The target is the ferric uptake regulation protein from Chloroflexota.

Target sequence: MAQFADQARQTITAEGGRMTEQRQIILDVIDRSHEHLTADDITARARRLDRTINSSTVYRTLSLLKDRGLIKARCYTQDTHREVFEPTPNTEHYHFTCLRCGKVIEFESKHVPALRAHLQNEFGVEVQTACLCLTGLCDKCRGK

Starting minibinder: SERIRAIRRELLIDLRLLDEHFAMEFRKWREAKARGRATDEDYRELEEEYRRDKQEIEDDYQEMIREAQ

Predicted complex (target, then binder):
Amino acid sequence: MAQFADQARQTITAEGGRMTEQRQIILDVIDRSHEHLTADDITARARRLDRTINSSTVYRTLSLLKDRGLIKARCYTQDTHREVFEPTPNTEHYHFTCLRCGKVIEFESKHVPALRAHLQNEFGVEVQTACLCLTGLCDKCRGK
Amino acid sequence: SERIRAIRRELLIDLRLLDEHFAMEFRKWREAKARGRATDEDYRELEEEYRRDKQEIEDDYQEMIREAQ
Repeated sequence: MAQFADQARQTITAEGGRMTEQRQIILDVIDRSHEHLTADDITARARRLDRTINSSTVYRTLSLLKDRGLIKARCYTQDTHREVFEPTPNTEHYHFTCLRCGKVIEFESKHVPALRAHLQNEFGVEVQTACLCLTGLCDKCRGK
Repeated sequence: SERIRAIRRELLIDLRLLDEHFAMEFRKWREAKARGRATDEDYRELEEEYRRDKQEIEDDYQEMIREAQ
């Protein structure tokens, strides 16, 4: 709970950014969530504590946190308007989204390091992050 | 000072992020207007919100600069 919000607060202020009460509320919403939230989800939850919080404040806070590596934006589908946000994890994980029912399966895979090594060997690049947006039909939906 | 330079850098970043957000909101308004789902009053509300947010950001950072001096 407090570890992400405390770290983010310290980073923002150390870098010369302003730490407002509204930003603290947004950090707390992200820190308390066990789910990955869209910007709209975060805005709605933050407004339950301070109804003057607007989407501009949420967008700017999320963009700041993302630029500093404190949160990650992920897409459950190829729809780029439905990014979800989570505190940056210590380990990478990926997700599969069912296009019919929206079921999300989170997973890790040993094959991603192999893919990174392949790209580095073939093209001489340094892969710093991997983002996978896997979509299809879940076990229940694929039989229909 | 280095602290003041950091605060000014963050002001510019915050203003750029504000501009990016409102560019998206104005684009959404244009699309909705074309489909008959938004009004000129919605546009004026966005403009007013932009001006308020911009002024608040500028005021907050100016105060931070004064406190750092």

All structures and binding changes here are computed predictions, and none has been checked by measurement.

## Variant 1: D53N

Problem: The binder's Asp53 hydrogen-bonds to the target's Asn54 and Ser56. If D53N were the only difference from the starting design, would predicted binding remain the same?

Solution: No, it would decrease. Asn53 only grazes those residues, so the neutral amide seems a poorer hydrogen-bond partner in this setting. The starting design remains the running best.

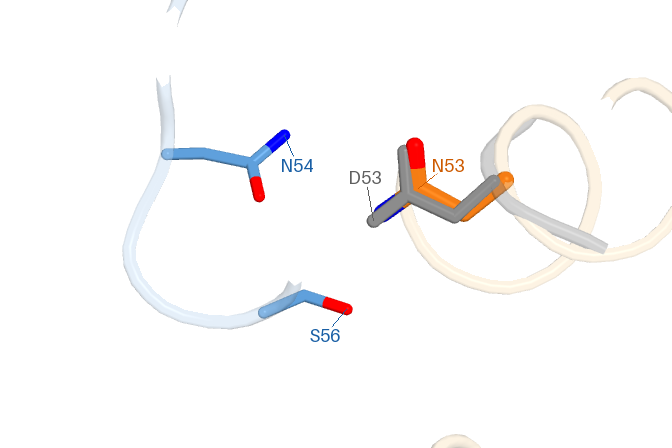
D53N beside the target's Asn54 and Ser56, with the old side chain gray, the new one orange and target residues blue. Dashes in these pictures mark polar contacts in a single prediction; only those that persist from model to model count as bonds in the text.

## Variant 2: I7H and M64D

Problem: The binder's Ile7 brushes the target's Gly16, and its Met64 rests on the target's Arg18. Could you tell me whether I7H with M64D improves predicted affinity?

Solution: No, predicted affinity drops. His7 stays marginal, while Asp64 forms a salt bridge with Arg18. Elsewhere, the binder's Glu10 loses the target's Glu15 and Arg68, and its Tyr61 stops leaning on Arg18. These losses may outweigh the new bridge, though neither mutation can be blamed alone.

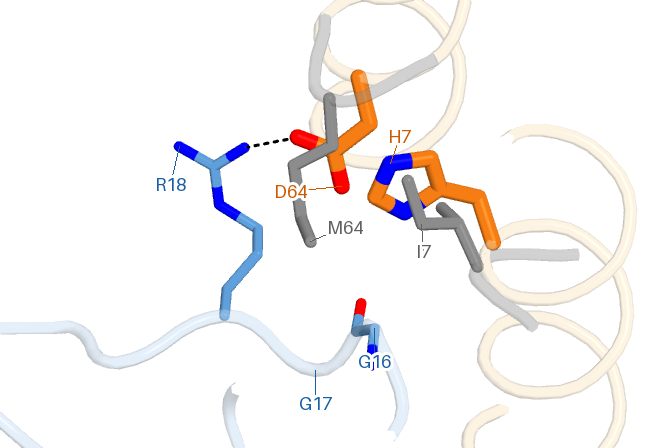
M64D and I7H near the target's Gly16, Gly17 and Arg18.

## Variant 3: L18F

Problem: The binder's Leu18, in helix 1, lies against the target's Arg60. Does L18F enhance predicted binding?

Solution: No, it sharply reduces predicted binding, and the binder can no longer be placed reliably. A rigid aromatic ring may be too bulky for the space beside Arg60.

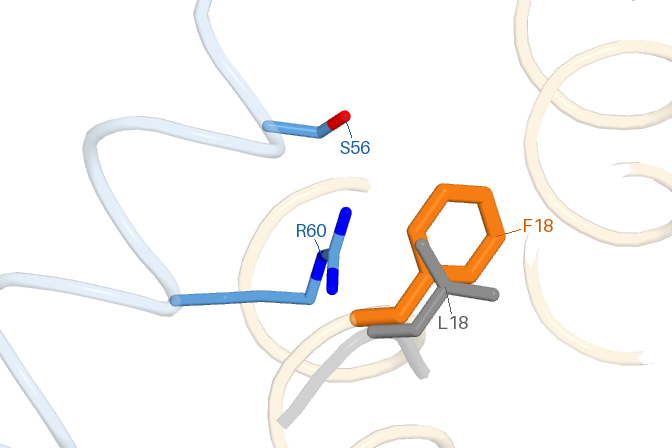
L18F with the target's Ser56 and Arg60.

## Variant 4: I57Q

Problem: The binder's Ile57 meets the target's Arg60 from helix 2. If I57Q were the only difference from the running best, would modelled binding remain the same?

Solution: No, it would fall steeply, with no trustworthy arrangement of the complex. Arginine has a long hydrocarbon stem below its charged tip, and isoleucine probably covers it better than polar glutamine.

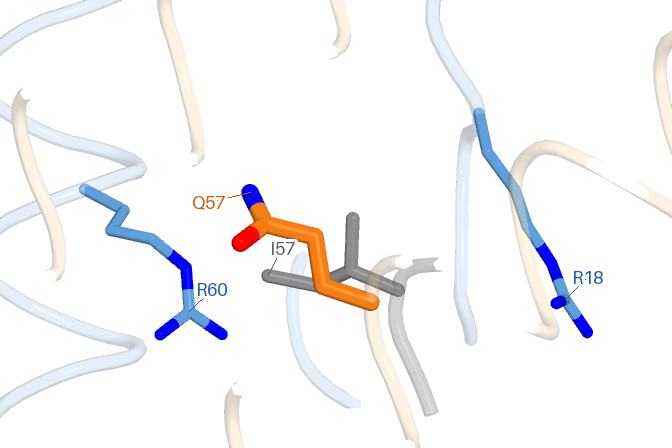
I57Q with the target's Arg18 and Arg60.

## Variant 5: L17D and D53N

Problem: The binder's Leu17 touches the target's Arg60 and Ser63, while its Asp53 bonds to the target's Asn54 and Ser56. Do L17D and D53N together improve predicted affinity?

Solution: No, predicted affinity drops a long way, and the binder's position becomes uncertain. D53N alone was less damaging, which implicates Asp17. Burying a carboxylate in leucine's place is probably costly, even near an arginine.

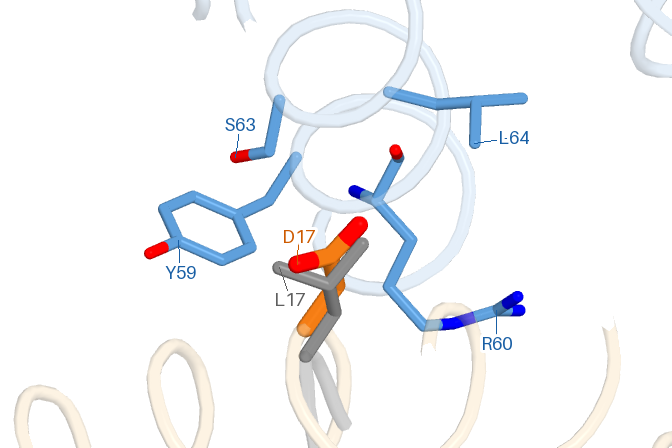
L17D overlaid on the earlier design's pose, with the target's Tyr59, Arg60, Ser63 and Leu64.

## Variant 6: H21F

Problem: The binder's His21 sits against the target's Ser55, Ser56 and Tyr59, hydrogen-bonding to Ser55 and the backbone of Ser56. Does H21F enhance modelled binding?

Solution: Yes, it enhances modelled binding, and H21F joins the running best. Phe21 touches the same residues without the hydrogen bonds. A larger, less polar ring likely fits this surface well and is cheaper to take out of water.

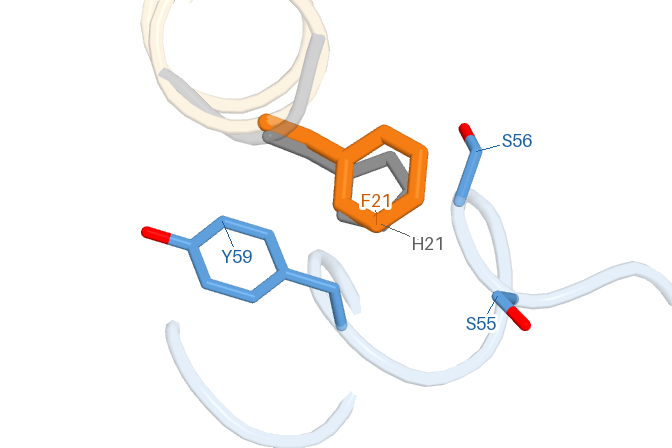
H21F with the target's Ser55, Ser56 and Tyr59.

## Variant 7: L17N

Problem: The binder's Leu17 rests against the target's Arg60 and Ser63. With L17N as the only change to the running best, would predicted binding remain the same?

Solution: No, it would decrease greatly. Asn17 reaches the same neighbors, but the binder's Asp60 loses its salt bridge to the target's Arg18. Since a neutral amide also fares badly here, the site seems to need a hydrophobic side chain.

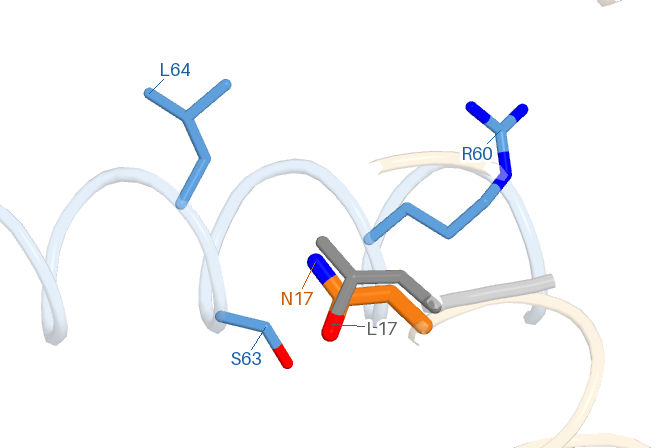
L17N with the target's Arg60, Ser63 and Leu64.

## Variant 8: A6V

Problem: The binder's Ala6 skims the target's Glu15 and Gly16. Could you tell me whether A6V improves computed affinity?

Solution: No, computed affinity drops. Val6 makes equally faint contact. The binder's Leu17 gains the target's Leu64, but its Arg3 loses a hydrogen bond to the target's Thr13 backbone, and its Tyr61 lets go of the target's Arg18. Branched valine, which suits helices less than alanine, may shift the fit.

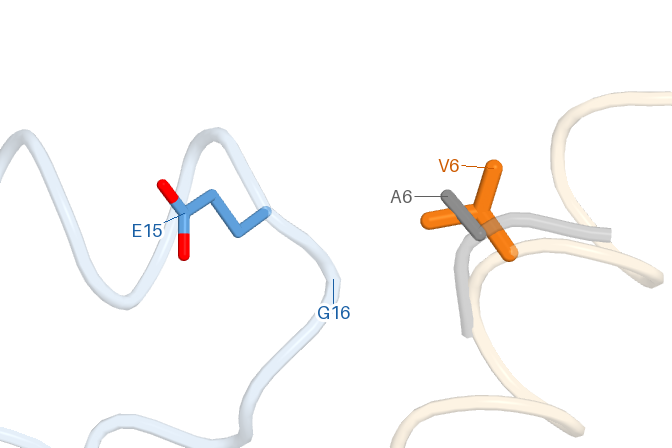
A6V beside the target's Glu15 and Gly16.

## Variant 9: R9Y and M24I

Problem: The binder's Arg9 has no lasting target contact, while its Met24 lies on the target's Tyr59. Does the R9Y and M24I variant enhance predicted binding?

Solution: No, it reduces predicted binding. Neither new residue holds on to the target. Shorter isoleucine probably cannot reach Tyr59, although R9Y may share the blame.

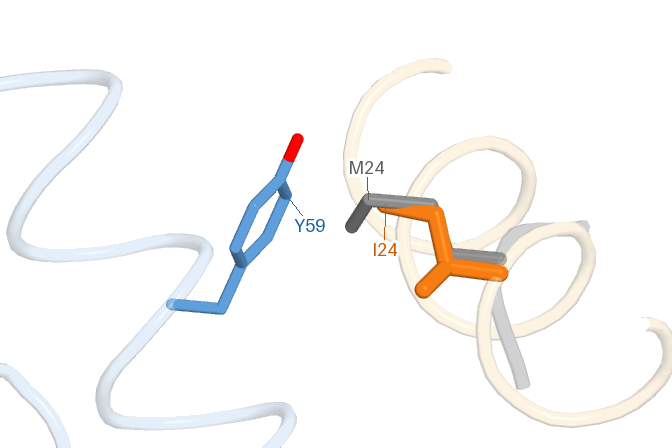
M24I with the target's Tyr59.

## Variant 10: F21Q

Problem: The binder's Phe21 covers the target's Ser55, Ser56 and Tyr59. If F21Q were the only difference from the running best, would predicted binding remain the same?

Solution: No, it would decrease drastically, leaving no dependable model of the complex. Glutamine can hydrogen-bond, as histidine did, yet does worse than either ring. A flat aromatic face appears to be what matters.

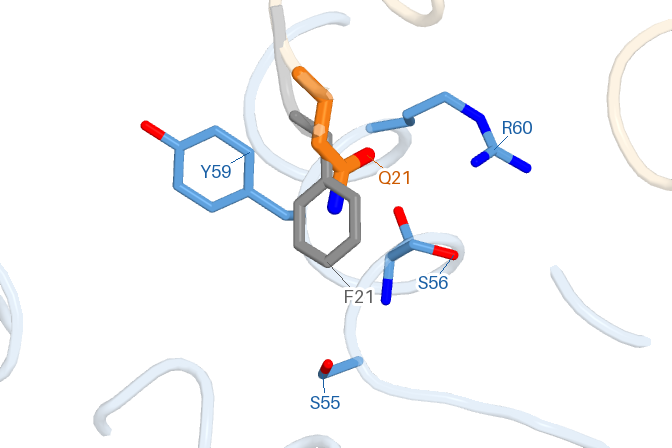
F21Q with the target's Ser55, Ser56, Tyr59 and Arg60.

## Variant 11: E10S and Q55R

Problem: The binder's Glu10 lies along the target's Glu15, Gly16 and Gly17, close to Glu15's like charge, and forms a salt bridge with the target's Arg68. The binder's Gln55 makes no persistent contact. Does E10S with Q55R improve predicted affinity?

Solution: No, predicted affinity is about steady, and the running best is unchanged. Ser10 touches Gly16 and hydrogen-bonds to the Gly17 backbone, while Arg55 stays clear of the target. That bond and the relief of repulsion may offset the lost salt bridge.

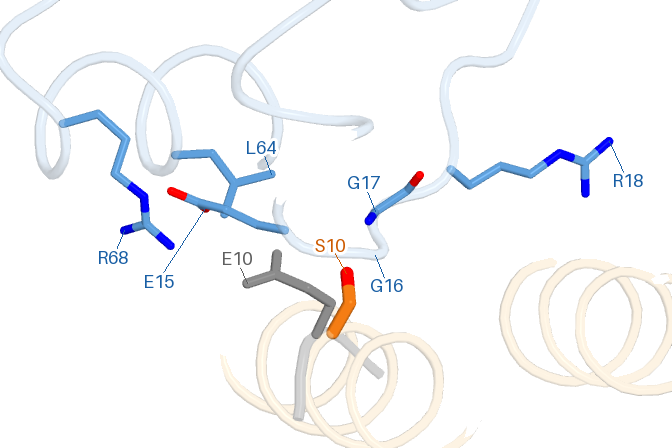
E10S with the target's Glu15, Gly16, Gly17, Arg18, Leu64 and Arg68.

## Variant 12: R3T and L17A

Problem: The binder's Arg3 hydrogen-bonds to the target's Thr13 backbone, and its Leu17 contacts the target's Arg60 and Ser63. Does combining R3T and L17A enhance modelled binding?

Solution: No, it reduces modelled binding. Thr3 loses hold of the target, and Ala17 keeps only Arg60. Either loss could matter. The drop is milder than with Asp17 or Asn17, suggesting that polarity at this position costs more than small size.

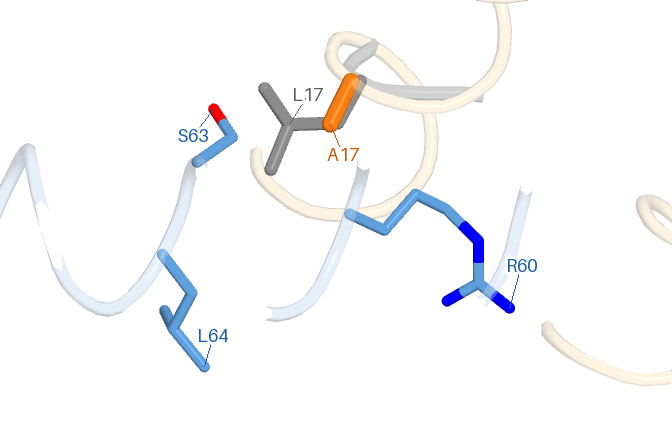
L17A with the target's Arg60, Ser63 and Leu64.

## Variant 13: E20W

Problem: The binder's Glu20 hydrogen-bonds to the target's Tyr59. With E20W as the only change, would computed binding remain the same?

Solution: No, it would decrease. Trp20 leans against Tyr59, but the hydrogen bond is gone. A carboxylate accepting from the tyrosine hydroxyl seems worth more here than another ring.

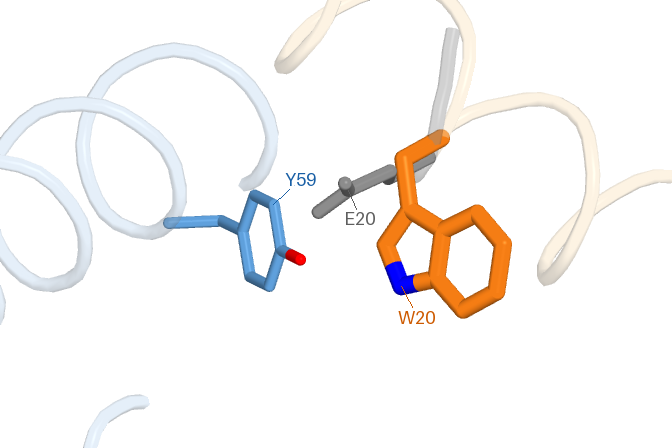
E20W with the target's Tyr59.

## Variant 14: E10M

Problem: The binder's Glu10 still lines the target's loop, attracted by the target's Arg68 and repelled by its Glu15. Could you tell me whether E10M improves predicted affinity?

Solution: Yes, predicted affinity improves, and E10M is carried forward. Met10 lies along the target's Glu15, Gly16 and Gly17 and reaches its Leu64. Like serine, it removes the repulsion, but it also adds hydrophobic contact, which probably explains the gain.

Nearby, the binder's Leu17 gains the target's Leu64, and its Met64 gains the target's Gly17. The target's Arg18 trades a salt bridge with the binder's Asp60 for one with Glu67, and loses its backbone hydrogen bond to the binder's Tyr61.

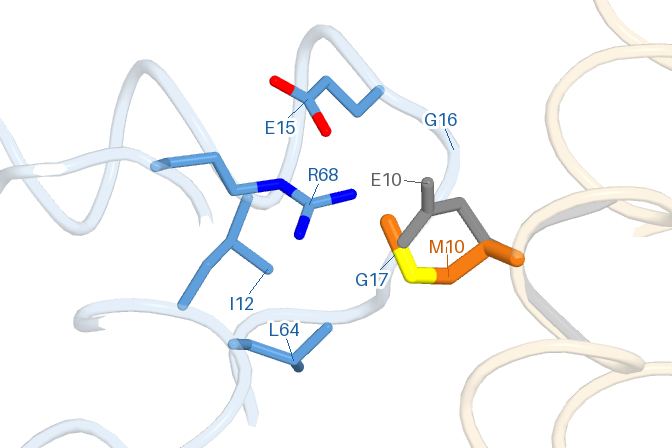
E10M with the target's Ile12, Glu15, Gly16, Gly17, Leu64 and Arg68.

## Variant 15: I13R

Problem: The binder's Ile13 lightly touches the target's Leu64 and Arg68. Does I13R enhance predicted binding?

Solution: No, it greatly reduces predicted binding. Arg13 forms salt bridges with the target's Glu15 and Asp67 and contacts Leu64, but it also comes close to Arg68's positive charge. Repulsion and the cost of partly burying a charge may outweigh the bridges.

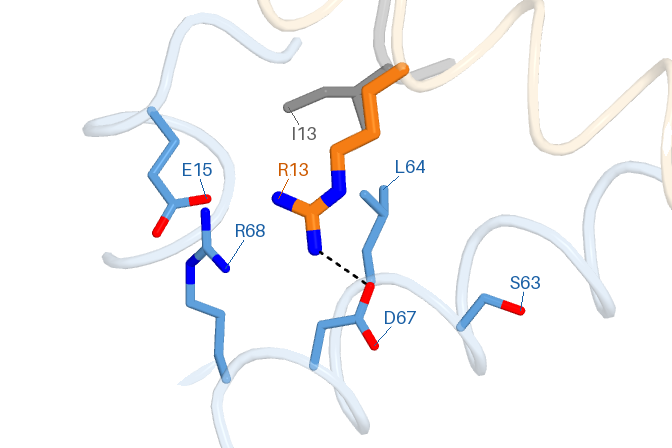
I13R with the target's Glu15, Ser63, Leu64, Asp67 and Arg68.

## Variant 16: D53N

Problem: The running best now carries Phe21 and Met10, and its Asp53 still bonds to the target's Asn54 and Ser56. If D53N were the only difference, would predicted binding remain the same?

Solution: Yes, it would stay about the same, so Asp53 is retained. Asn53 keeps a hydrogen bond to Asn54, though the binder's Met64 slips off the target's Gly17. That surviving bond may be why the mutation is tolerated now, unlike in the starting design.

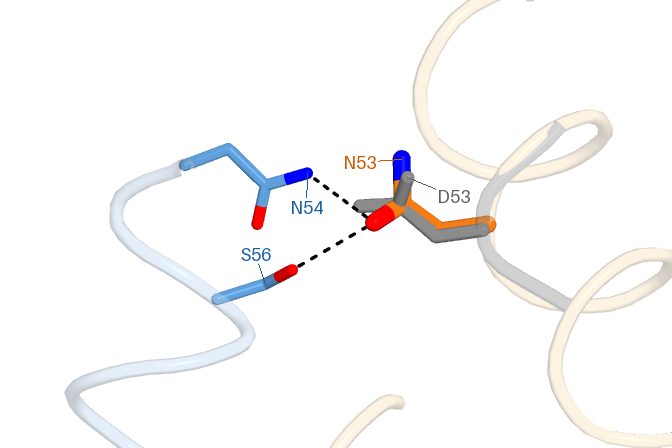
D53N with the target's Asn54 and Ser56.

## Variant 17: D14E and D53Q

Problem: The binder's Asp14 forms salt bridges with the target's Arg23 and Arg60 and presses against the latter. Its Asp53 bonds to the target's Asn54 and Ser56. Do D14E and D53Q together improve predicted affinity?

Solution: Yes, predicted affinity improves, and both mutations are kept. Glu14 retains the salt bridges, while Gln53 rests against Asn54 and hydrogen-bonds to Ser56. The binder's Tyr61 gains the target's Gly17 and bonds to the Arg18 backbone again, as the binder's Glu67 loses its bridge to Arg18. Longer side chains may let the helices settle more comfortably, but neither mutation is tested alone.

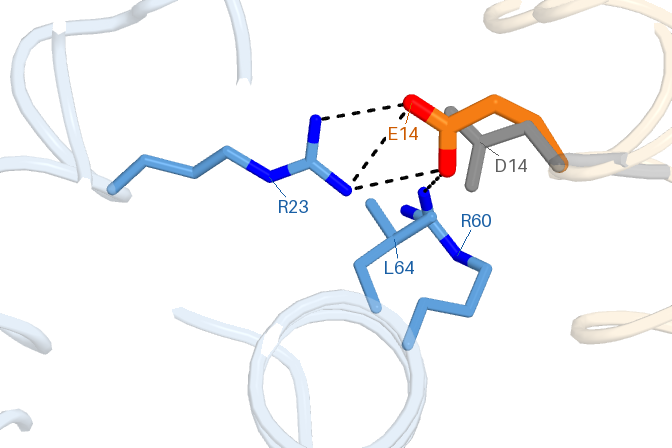
D14E with the target's Arg23, Arg60 and Leu64.

## The resulting design

The overall best carries E10M, D14E, H21F and D53Q. It is predicted to bind far better than the starting design, with a confidently modelled interface.

Final sequence: SERIRAIRRMLLIELRLLDEFFAMEFRKWREAKARGRATDEDYRELEEEYRRQKQEIEDDYQEMIREAQ

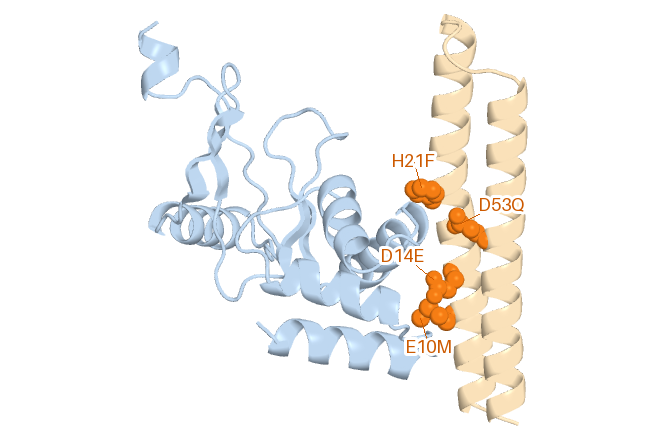
The final complex, with the target pale blue, the binder pale orange and side chains that differ from the start as orange spheres.

## What this target wants

The predictions favor aliphatic side chains around the target's Arg60, supplied by the binder's Leu17, Leu18 and Ile57, with an acid at binder position 14 pairing with Arg60 and the target's Arg23. Around the target's Tyr59, they favor an aromatic ring at binder position 21, a hydrogen-bond acceptor at 20 and probably a long, flexible side chain at 24.

At binder position 10, uncharged methionine does best, spanning the target's glycine loop and Leu64. The binder's Tyr61 and Met64 hold the target's Arg18. Binder position 53 offers a polar partner to the target's Asn54 and Ser56, though its preferred identity is less certain.

The predictions argue against polar residues at binder positions 17 and 57, glutamine at 21, bulky rings at 18 and 20, valine at 6 and arginine at 13. New salt bridges alone are a poor guide here, since the gains more often come with well-fitted nonpolar contact.